# Antibody Fv variants against a DUF3606 protein

The target was a bacterial DUF3606 domain-containing protein: MGSETETTTKVNKYKVERVEKTEAPDGMPEGNWHRYVIGQGSSRIEGLKTGTLKAVTQHAQTVAEDLNSRAGKGNSAYAARKRK

The starting Fv, with its heavy (HC) and light (LC) chains each numbered sequentially, was: VH: EVQLLESGGGLVQPGGSLRLSCAASGFTVEFHLISWVRQAPGKGLEWVSSIFANLNLDYYADSVKGRFTISRDNSKNTLYLQMNSLRAEDTAVYYCARGGYKDSSSGSSERVWGQGTTVTVSS VL: QAVLTQPASLSASPGASASLTCTLRSGSSVSIYHRYWYQQKPGSPPQYLLRYNSDSDKQQGSGVPSRFSGSKDASANAGILLISGLQSEDEADYYCMIYDKGGEVFGGGTKLTVL

Predicted starting complex, target first:
């Protein structure tokens, strides 16, 4: 894309930054809960999932891939919007 | 800024249907607990339904179970409450609200509320 | 099914303190639940005030003045919202809430009048 080179920006990829053990949210059953953090530039998304560290890490990677697929189609809440 | 905006309220006859929308900005709906809470005229707050989308968990109050369905459209960053078989006692202002449970990581329990949309069920 | 009961109304003078109770009626102690408190002014959505589980496990809402605090009365099986140094803007409806079995349970609310 680009009519003028200075107006075209590359959208940062979503990446899994960390996965860590956590407690169940209030009102939820006990379990092997993990919090995962997915970053995009300066933005961060946090999610929760039950499972082993390995399984939750794989889940988080799938979420990041899905977010990147949506961002390429303009479906992300962080939608491709040029910024100074 | 985190914001929620409800829409889709209106006047409907008993037995009818409405779909409420909760459009979110400043965050991604699928990674948060979002609740619908209603308030009948002159009455208190009553929980209706909650969804924690990336956990595939949804919950309903007994008074609406089987009639209401909570759902999401991630491409629009929007939640919905499909209300079927409406009754006079469903008349209320309907709020959507994000969060509000203790976050074990930060200890924060902040809850953000929308401004509400009014549903009136009357003959 | 857990039920939270609040007095329907309470009046207090400016500068005084108000103690708003939220009594749990179930087979369980109020101490096993985090108690969440919300303020609602006429024509406005509710606003989060604070959560209280214990003195070491509580959270004040952003921008909520320190004159609002939470506690409990174990003998009455009740959560308490204390508002000290009452101001006219504290006139509002106050709701307590707990999470129970995946859902939310609200008390009936207390209308606080500041005379």
């Amino acid at each position: 894309m680009g009519s003028e080179t200075e107006t075209t920006t590359k959208v940062n990829k979503y990446k899994v930054e960390r996965v860590e053990k956590t407690e169940a949210p209030d009102g939820m059953p006990e379990g092997n809960w993990h919090r995962y953090v997915i970053g995009q530039g300066s933005s961060r998304i946090e999610g929760l999932k039950t499972g082993t560290l390995k399984a939750v890490t794989q889940h988080a990677q799938t979420v990041a891939e899905d977010l990147n697929s949506r961002a390429g189609k303009g479906n992300s809440a962080y939608a491709a919007r040029k910024r100074k | 800024e985190v914001q929620l905006l409800e829409s889709g309220g209106g006047l409907v006859q008993p037995g009818g249907s409405l779909r409420l929308s909760c459009a979110a900005s400043g965050f991604t709906v699928e990674f948060h607990l979002i609740s619908w809470v209603r308030q009948a005229p002159g009455k208190g707050l009553e929980w209706v339904s909650s969804i924690f989308a990336n956990l595939n968990l949804d919950y309903y109050a007994d008074s609406v179970k089987g009639r209401f369905t909570i759902s999401r459209d991630n491409s629009k960053n929007t939640l919905y409450l499909q209300m079927n078989s409406l009754r006079a006692e469903d008349t209320a202002v309907y709020y959507c609200a994000r969060g509000g449970y203790k976050d074990s990581s930060s200890g924060s329990s902040e809850r953000v509320w929308g401004q509400g949309t009014t549903v009136t069920v009357s003959s | 099914q857990a039920v939270l009961t609040q007095p329907a109304s309470l009046s207090a003078s400016p500068g005084a303190s108000a103690s708003l109770t939220c009594t749990l009626r179930s087979g369980s102690s109020v101490s096993i639940y985090h108690r969440y408190w919300y303020q609602q002014k006429p024509g406005s959505p509710p606003q989060y005030l604070l959560r209280y589980n214990s003195d070491s496990d509580k959270q004040q809402g952003s921008g909520v003045p320190s004159r609002f605090s939470g506690s409990k009365d174990a003998s009455a099986n009740a959560g308490i919202l204390l508002i000290s140094g009452l101001q006219s803007e504290d006139e509002a409806d106050y709701y307590c809430m707990i999470y129970d079995k995946g859902g939310e349970v609200f008390g009936g609310g207390t209308k606080l009048t500041v005379l």

All structures and mutation effects were computational predictions, not measurements.

## CDR-H3 and CDR-H2

In step 1, HC Y101→N decreased predicted affinity relative to the starting design. This CDR-H3 tyrosine had rested against target P25, and the variant could not be placed reliably. Aromatic rings stack well on proline, so the small amide probably gave up useful packing.

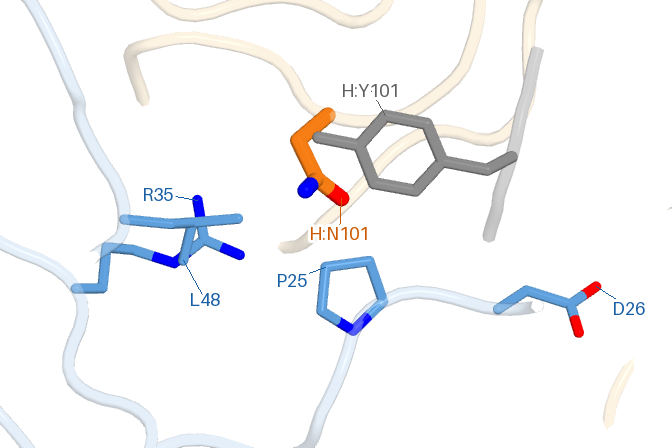
HC Y101→N overlaid on the earlier pose, with the old side chain in gray, the new one in orange, and target P25, D26, R35 and L48 in blue. The close-ups each come from a single predicted structure, whose polar contacts are dashed; only those that persist from model to model count as bonds in the text.

Step 2, HC K102→M in CDR-H3, scored below the starting design. The lysine had no consistent partner on the target and the variant's pose was uncertain, so the contacts did not explain the loss.

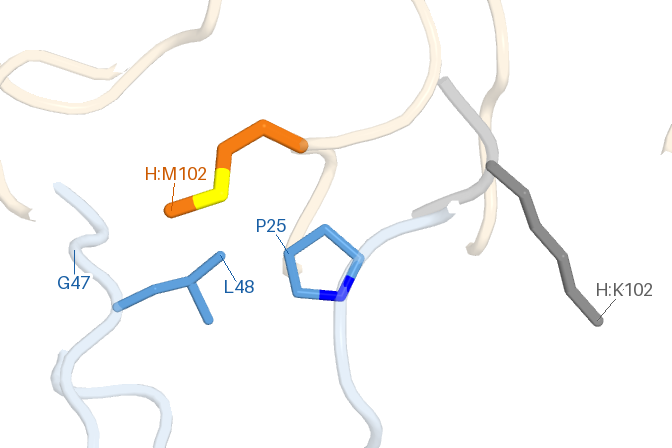
HC K102→M overlaid on the earlier pose, with target P25, G47 and L48.

With HC F52→I in step 3, the modelled interaction got weaker. The CDR-H2 phenylalanine had lain against target L48, and no dependable pose emerged for isoleucine. Both are hydrophobic, which suggested that the ring's reach or flat shape mattered.

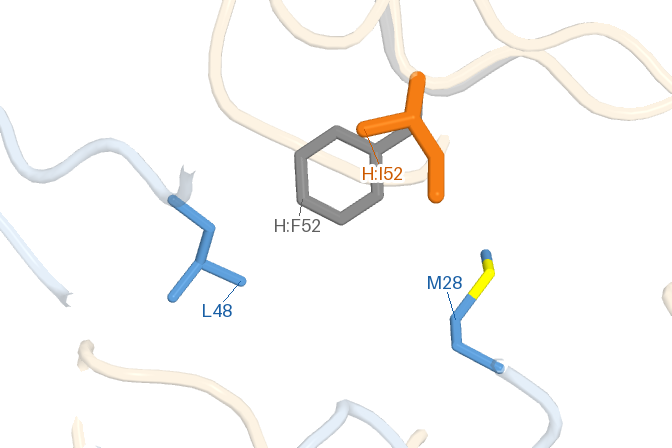
HC F52→I overlaid on the earlier pose, with target M28 and L48.

Step 4, HC D103→Q in CDR-H3, left predicted affinity essentially unchanged. The aspartate had formed a salt bridge with target R35 while lying near the like charge of target E46. In a shifted pose, glutamine hydrogen-bonded to target T22, while HC S104 lost its bond to that residue and HC S105 left target R35. The gains and losses may have cancelled, and the mutation was not kept.

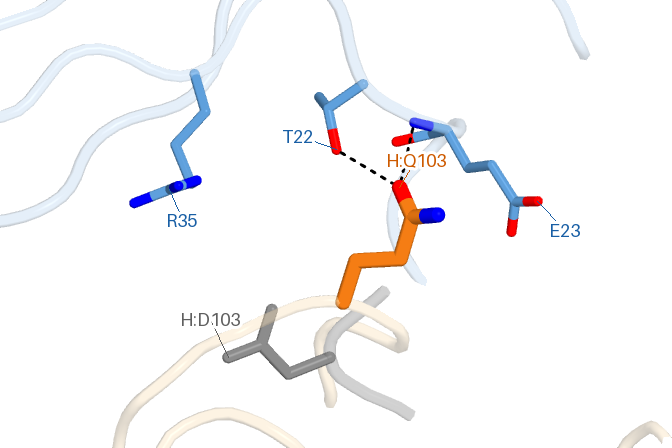
HC D103→Q with target T22, E23 and R35.

HC L55→R, in step 5, was predicted to diminish binding, so the starting design remained the best design so far. The CDR-H2 leucine had nestled against target W33 and L48, whereas the variant had no well-defined pose. A long, charged side chain was probably a poor match for this nonpolar patch.

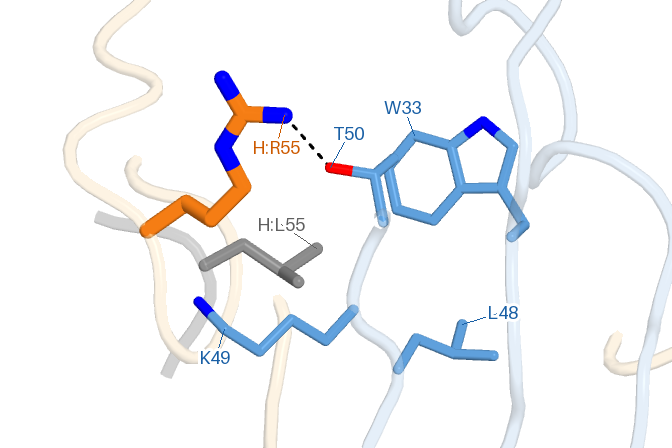
HC L55→R with target W33, L48, K49 and T50.

In step 6, HC D103→G increased predicted affinity and was carried forward. Glycine only grazed target R35, giving up both the salt bridge and the unfavorable approach to target E46. The pose shifted, bringing HC F52 against target M28, and HC S104 and S105 lost the same contacts as in step 4. Because glutamine had also removed the charge, without benefit, the gain may have come from glycine's small size or backbone freedom.

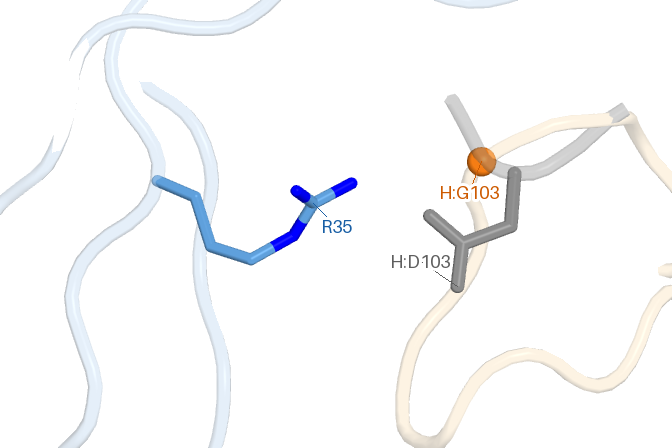
HC D103→G with target R35.

Step 7, HC K102→E, scored far below the best design so far. The lysine now brushed target E23, and the glutamate variant could not be positioned with confidence. Reversing the charge plausibly caused repulsion from the acidic target residues E23 and D26.

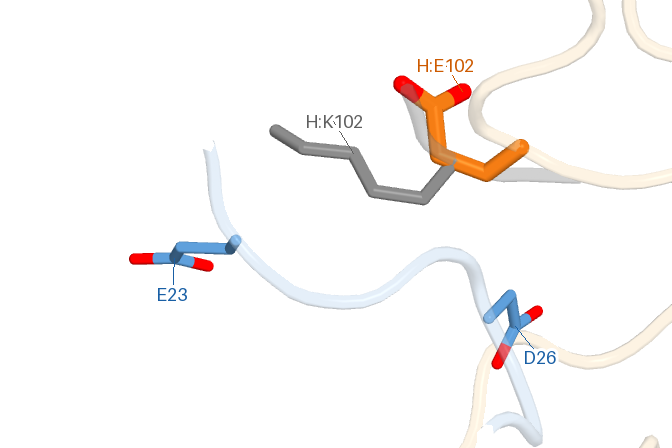
HC K102→E with target E23 and D26.

## CDR-H1 and the neighboring HC loops

Step 8, HC F31→D in CDR-H1, was predicted to boost binding and was retained. Phenylalanine had contacted target I45, G47 and V63. In a shifted pose, aspartate hydrogen-bonded to target Y36 and H59 and fitted against both and against G47, while its backbone bonded to that of target L48. Elsewhere, HC L55 reached target T50, HC L57 met target P29, and HC K102 formed a salt bridge with target E23. A short hydrogen-bond acceptor appeared to suit this site better than a bulky ring, perhaps also by letting the other loops settle.

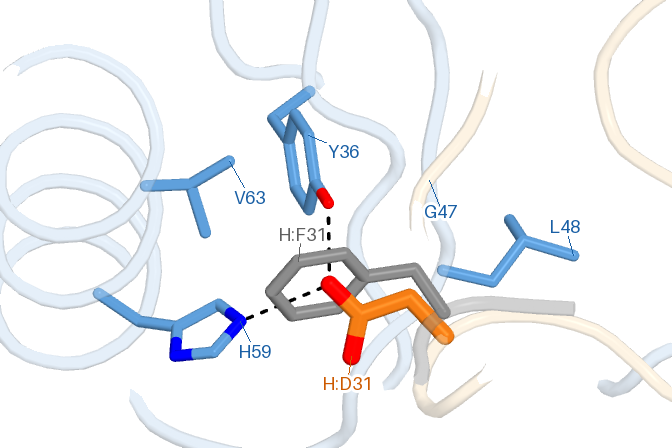
HC F31→D, with the earlier binder overlaid on the new pose, beside target Y36, G47, L48, H59 and V63.

Step 9 applied HC Y101→N to this new background, and predicted affinity decreased sharply. The tyrosine had by then spanned target P25, D26 and L48, and the variant again lacked a reliable pose. The ring's broader footprint may explain why the loss was larger than in step 1.

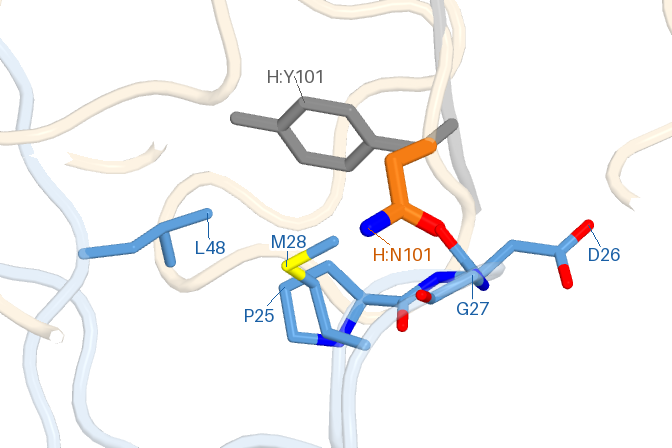
HC Y101→N overlaid on the earlier pose, with target P25, D26, G27, M28 and L48.

The mutation in step 10, HC L55→I, made the modelled interaction stronger and joined the best design so far. Isoleucine preserved the leucine's contacts with target W33 and T50 and added target P29. Branching closer to the backbone probably fitted this surface better while keeping the nonpolar character that arginine had lacked.

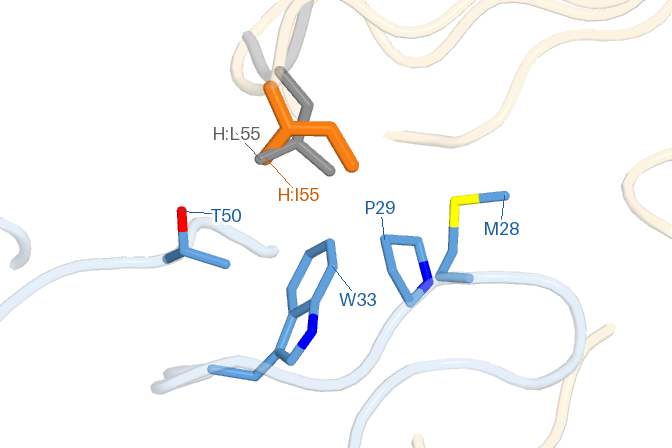
HC L55→I with target M28, P29, W33 and T50.

In step 11, HC F52→Y was predicted to diminish binding greatly. Phenylalanine had sat among target M28, W33 and L48, and the tyrosine variant's placement was uncertain. The added hydroxyl may have found neither room nor a hydrogen-bond partner in this hydrophobic cluster. Together with step 3, this pointed to a preference for an unsubstituted ring.

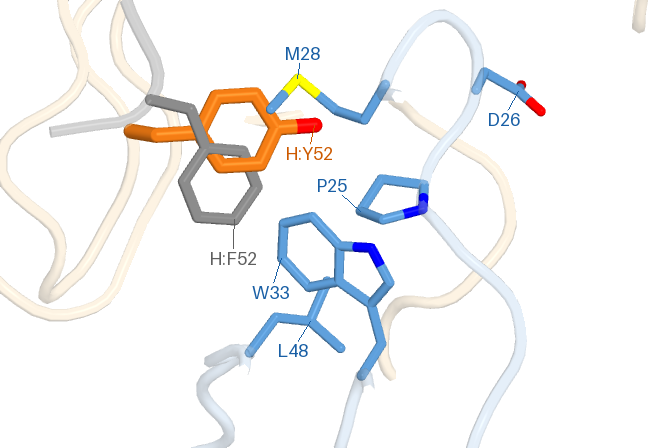
HC F52→Y with target P25, D26, M28, W33 and L48.

Step 12, HC K102→S, scored about level with the best design so far and was not adopted. Lysine had made a salt bridge with target E23 and a backbone-to-backbone hydrogen bond with target D26, whereas serine only skimmed target P25 and D26. The salt bridge therefore seemed dispensable. A small polar residue was tolerated here, although methionine and glutamate had been costly in earlier backgrounds.

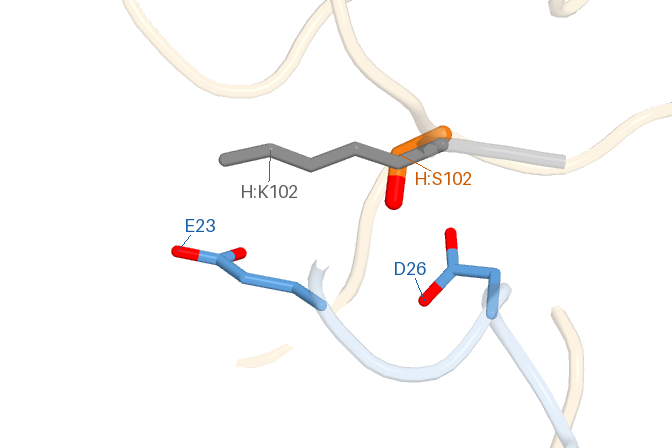
HC K102→S with target E23 and D26.

With HC D31→Y in step 13, the modelled interaction got much weaker. The aspartate had hydrogen-bonded to target Y36 and H59, and its replacement yielded no trustworthy pose. Tyrosine was probably too large to reproduce those bonds so close to the target strand carrying G47 and L48.

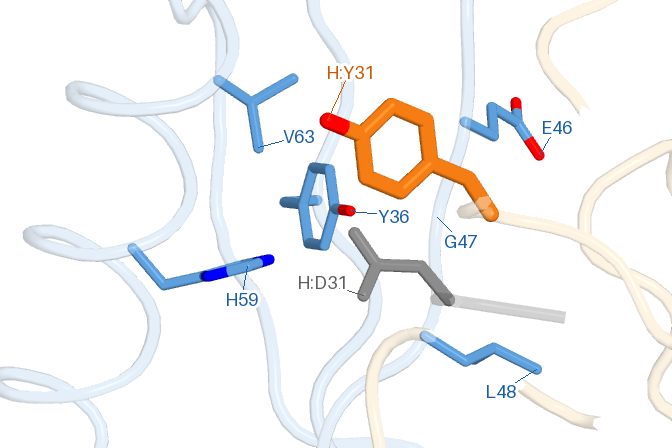
HC D31→Y with target Y36, E46, G47, L48, H59 and V63.

## CDR-L3 and CDR-H1

In step 14, LC Y99→N caused a large decrease in predicted affinity. The CDR-L3 tyrosine had covered target D26 and G27, while asparagine touched and hydrogen-bonded to D26 alone. As the pose shifted, target D26 gained a hydrogen bond involving the HC K102 backbone and packing from LC Y36, but lost its contact with HC Y101. HC S104 also bonded to target R35. These additions apparently could not replace the packing of LC Y99 and HC Y101 on the target loop.

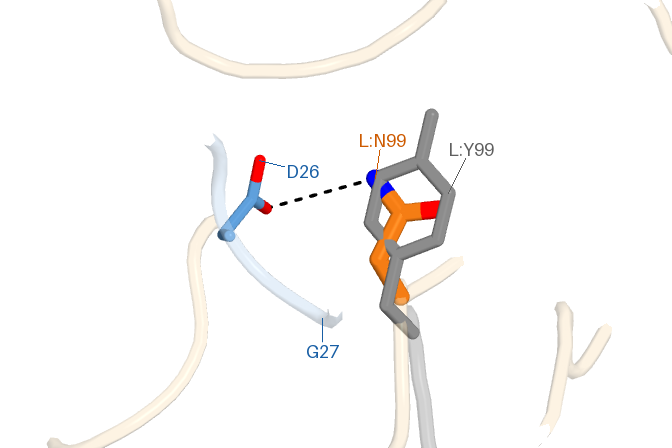
LC Y99→N with target D26 and G27.

Step 15, HC D31→L, scored far below the best design so far. Leucine touched only target V63, forfeiting the hydrogen bonds to target Y36, H59 and L48. In the altered pose, HC H32 lost its bond to the target E46 backbone, HC F52 left target W33, and HC N54 traded contact with target K49 for a bond to target Y36. HC E30 gained a salt bridge with target R70 but approached the like-charged target D66. Leucine, phenylalanine and tyrosine had all fared worse than aspartate, consistent with a site that prefers a compact polar group.

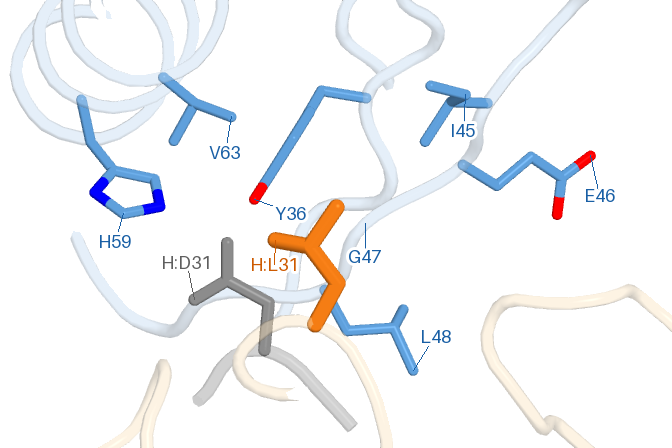
HC D31→L with target Y36, I45, E46, G47, L48, H59 and V63.

LC Y99→D, in step 16, was predicted to diminish binding severely and was not kept. It removed the ring that had lain over target D26 and G27, and the variant had no clear pose. As with asparagine, lost packing was the likely cause, here perhaps compounded by a negative charge beside target D26.

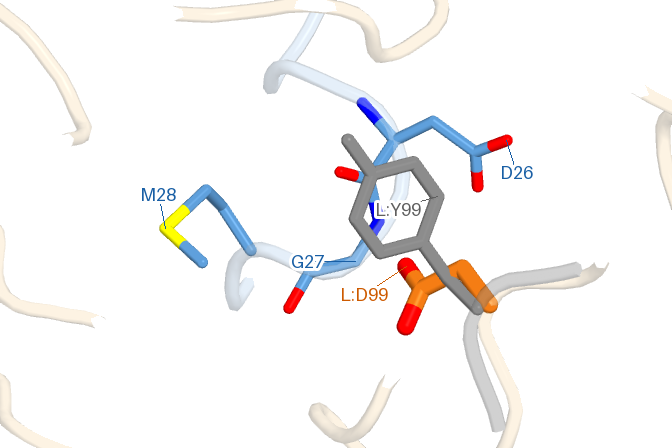
LC Y99→D overlaid on the earlier pose, with target D26, G27 and M28.

## The whole interface

The best design overall combined HC F31→D, L55→I and D103→G. It scored far above the starting design, and its interface was predicted with confidence.

Its sequence was: VH: EVQLLESGGGLVQPGGSLRLSCAASGFTVEDHLISWVRQAPGKGLEWVSSIFANINLDYYADSVKGRFTISRDNSKNTLYLQMNSLRAEDTAVYYCARGGYKGSSSGSSERVWGQGTTVTVSS VL: QAVLTQPASLSASPGASASLTCTLRSGSSVSIYHRYWYQQKPGSPPQYLLRYNSDSDKQQGSGVPSRFSGSKDASANAGILLISGLQSEDEADYYCMIYDKGGEVFGGGTKLTVL

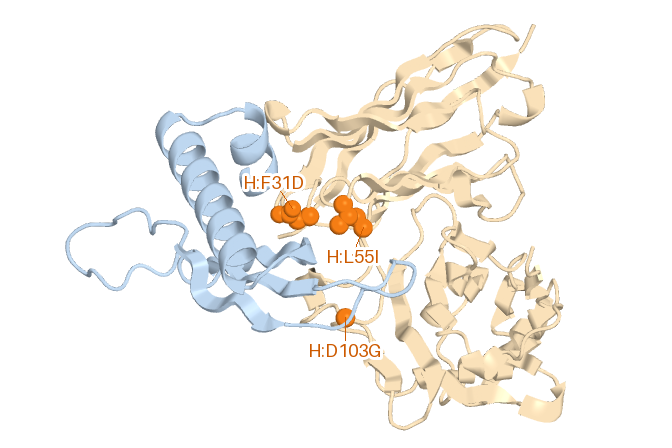
The final complex, with the target in pale blue, the binder in pale orange, and the side chains that differ from the start as orange spheres.

The predictions favored a short hydrogen-bond acceptor at HC 31, where aspartate engaged target Y36 and H59 and paired its backbone with target L48. The nonpolar target patch around M28, P29, W33 and L48 was best served by phenylalanine at HC 52 and isoleucine at HC 55. Along the target loop from P25 to G27, the preference was for the broad rings of HC Y101 and LC Y99. Glycine was the best residue tried at HC 103, while HC 102 accepted lysine or serine.

The predictions disfavored bulky or hydrophobic residues at HC 31, isoleucine or tyrosine at HC 52, arginine at HC 55, and methionine at HC 102. They also argued against shrinking either loop-facing tyrosine to a small polar residue, and against placing acidic side chains at HC 102 or LC 99, near target E23 and D26. Overall, close packing and well-placed hydrogen bonds appeared to matter more for predicted binding than salt bridges did.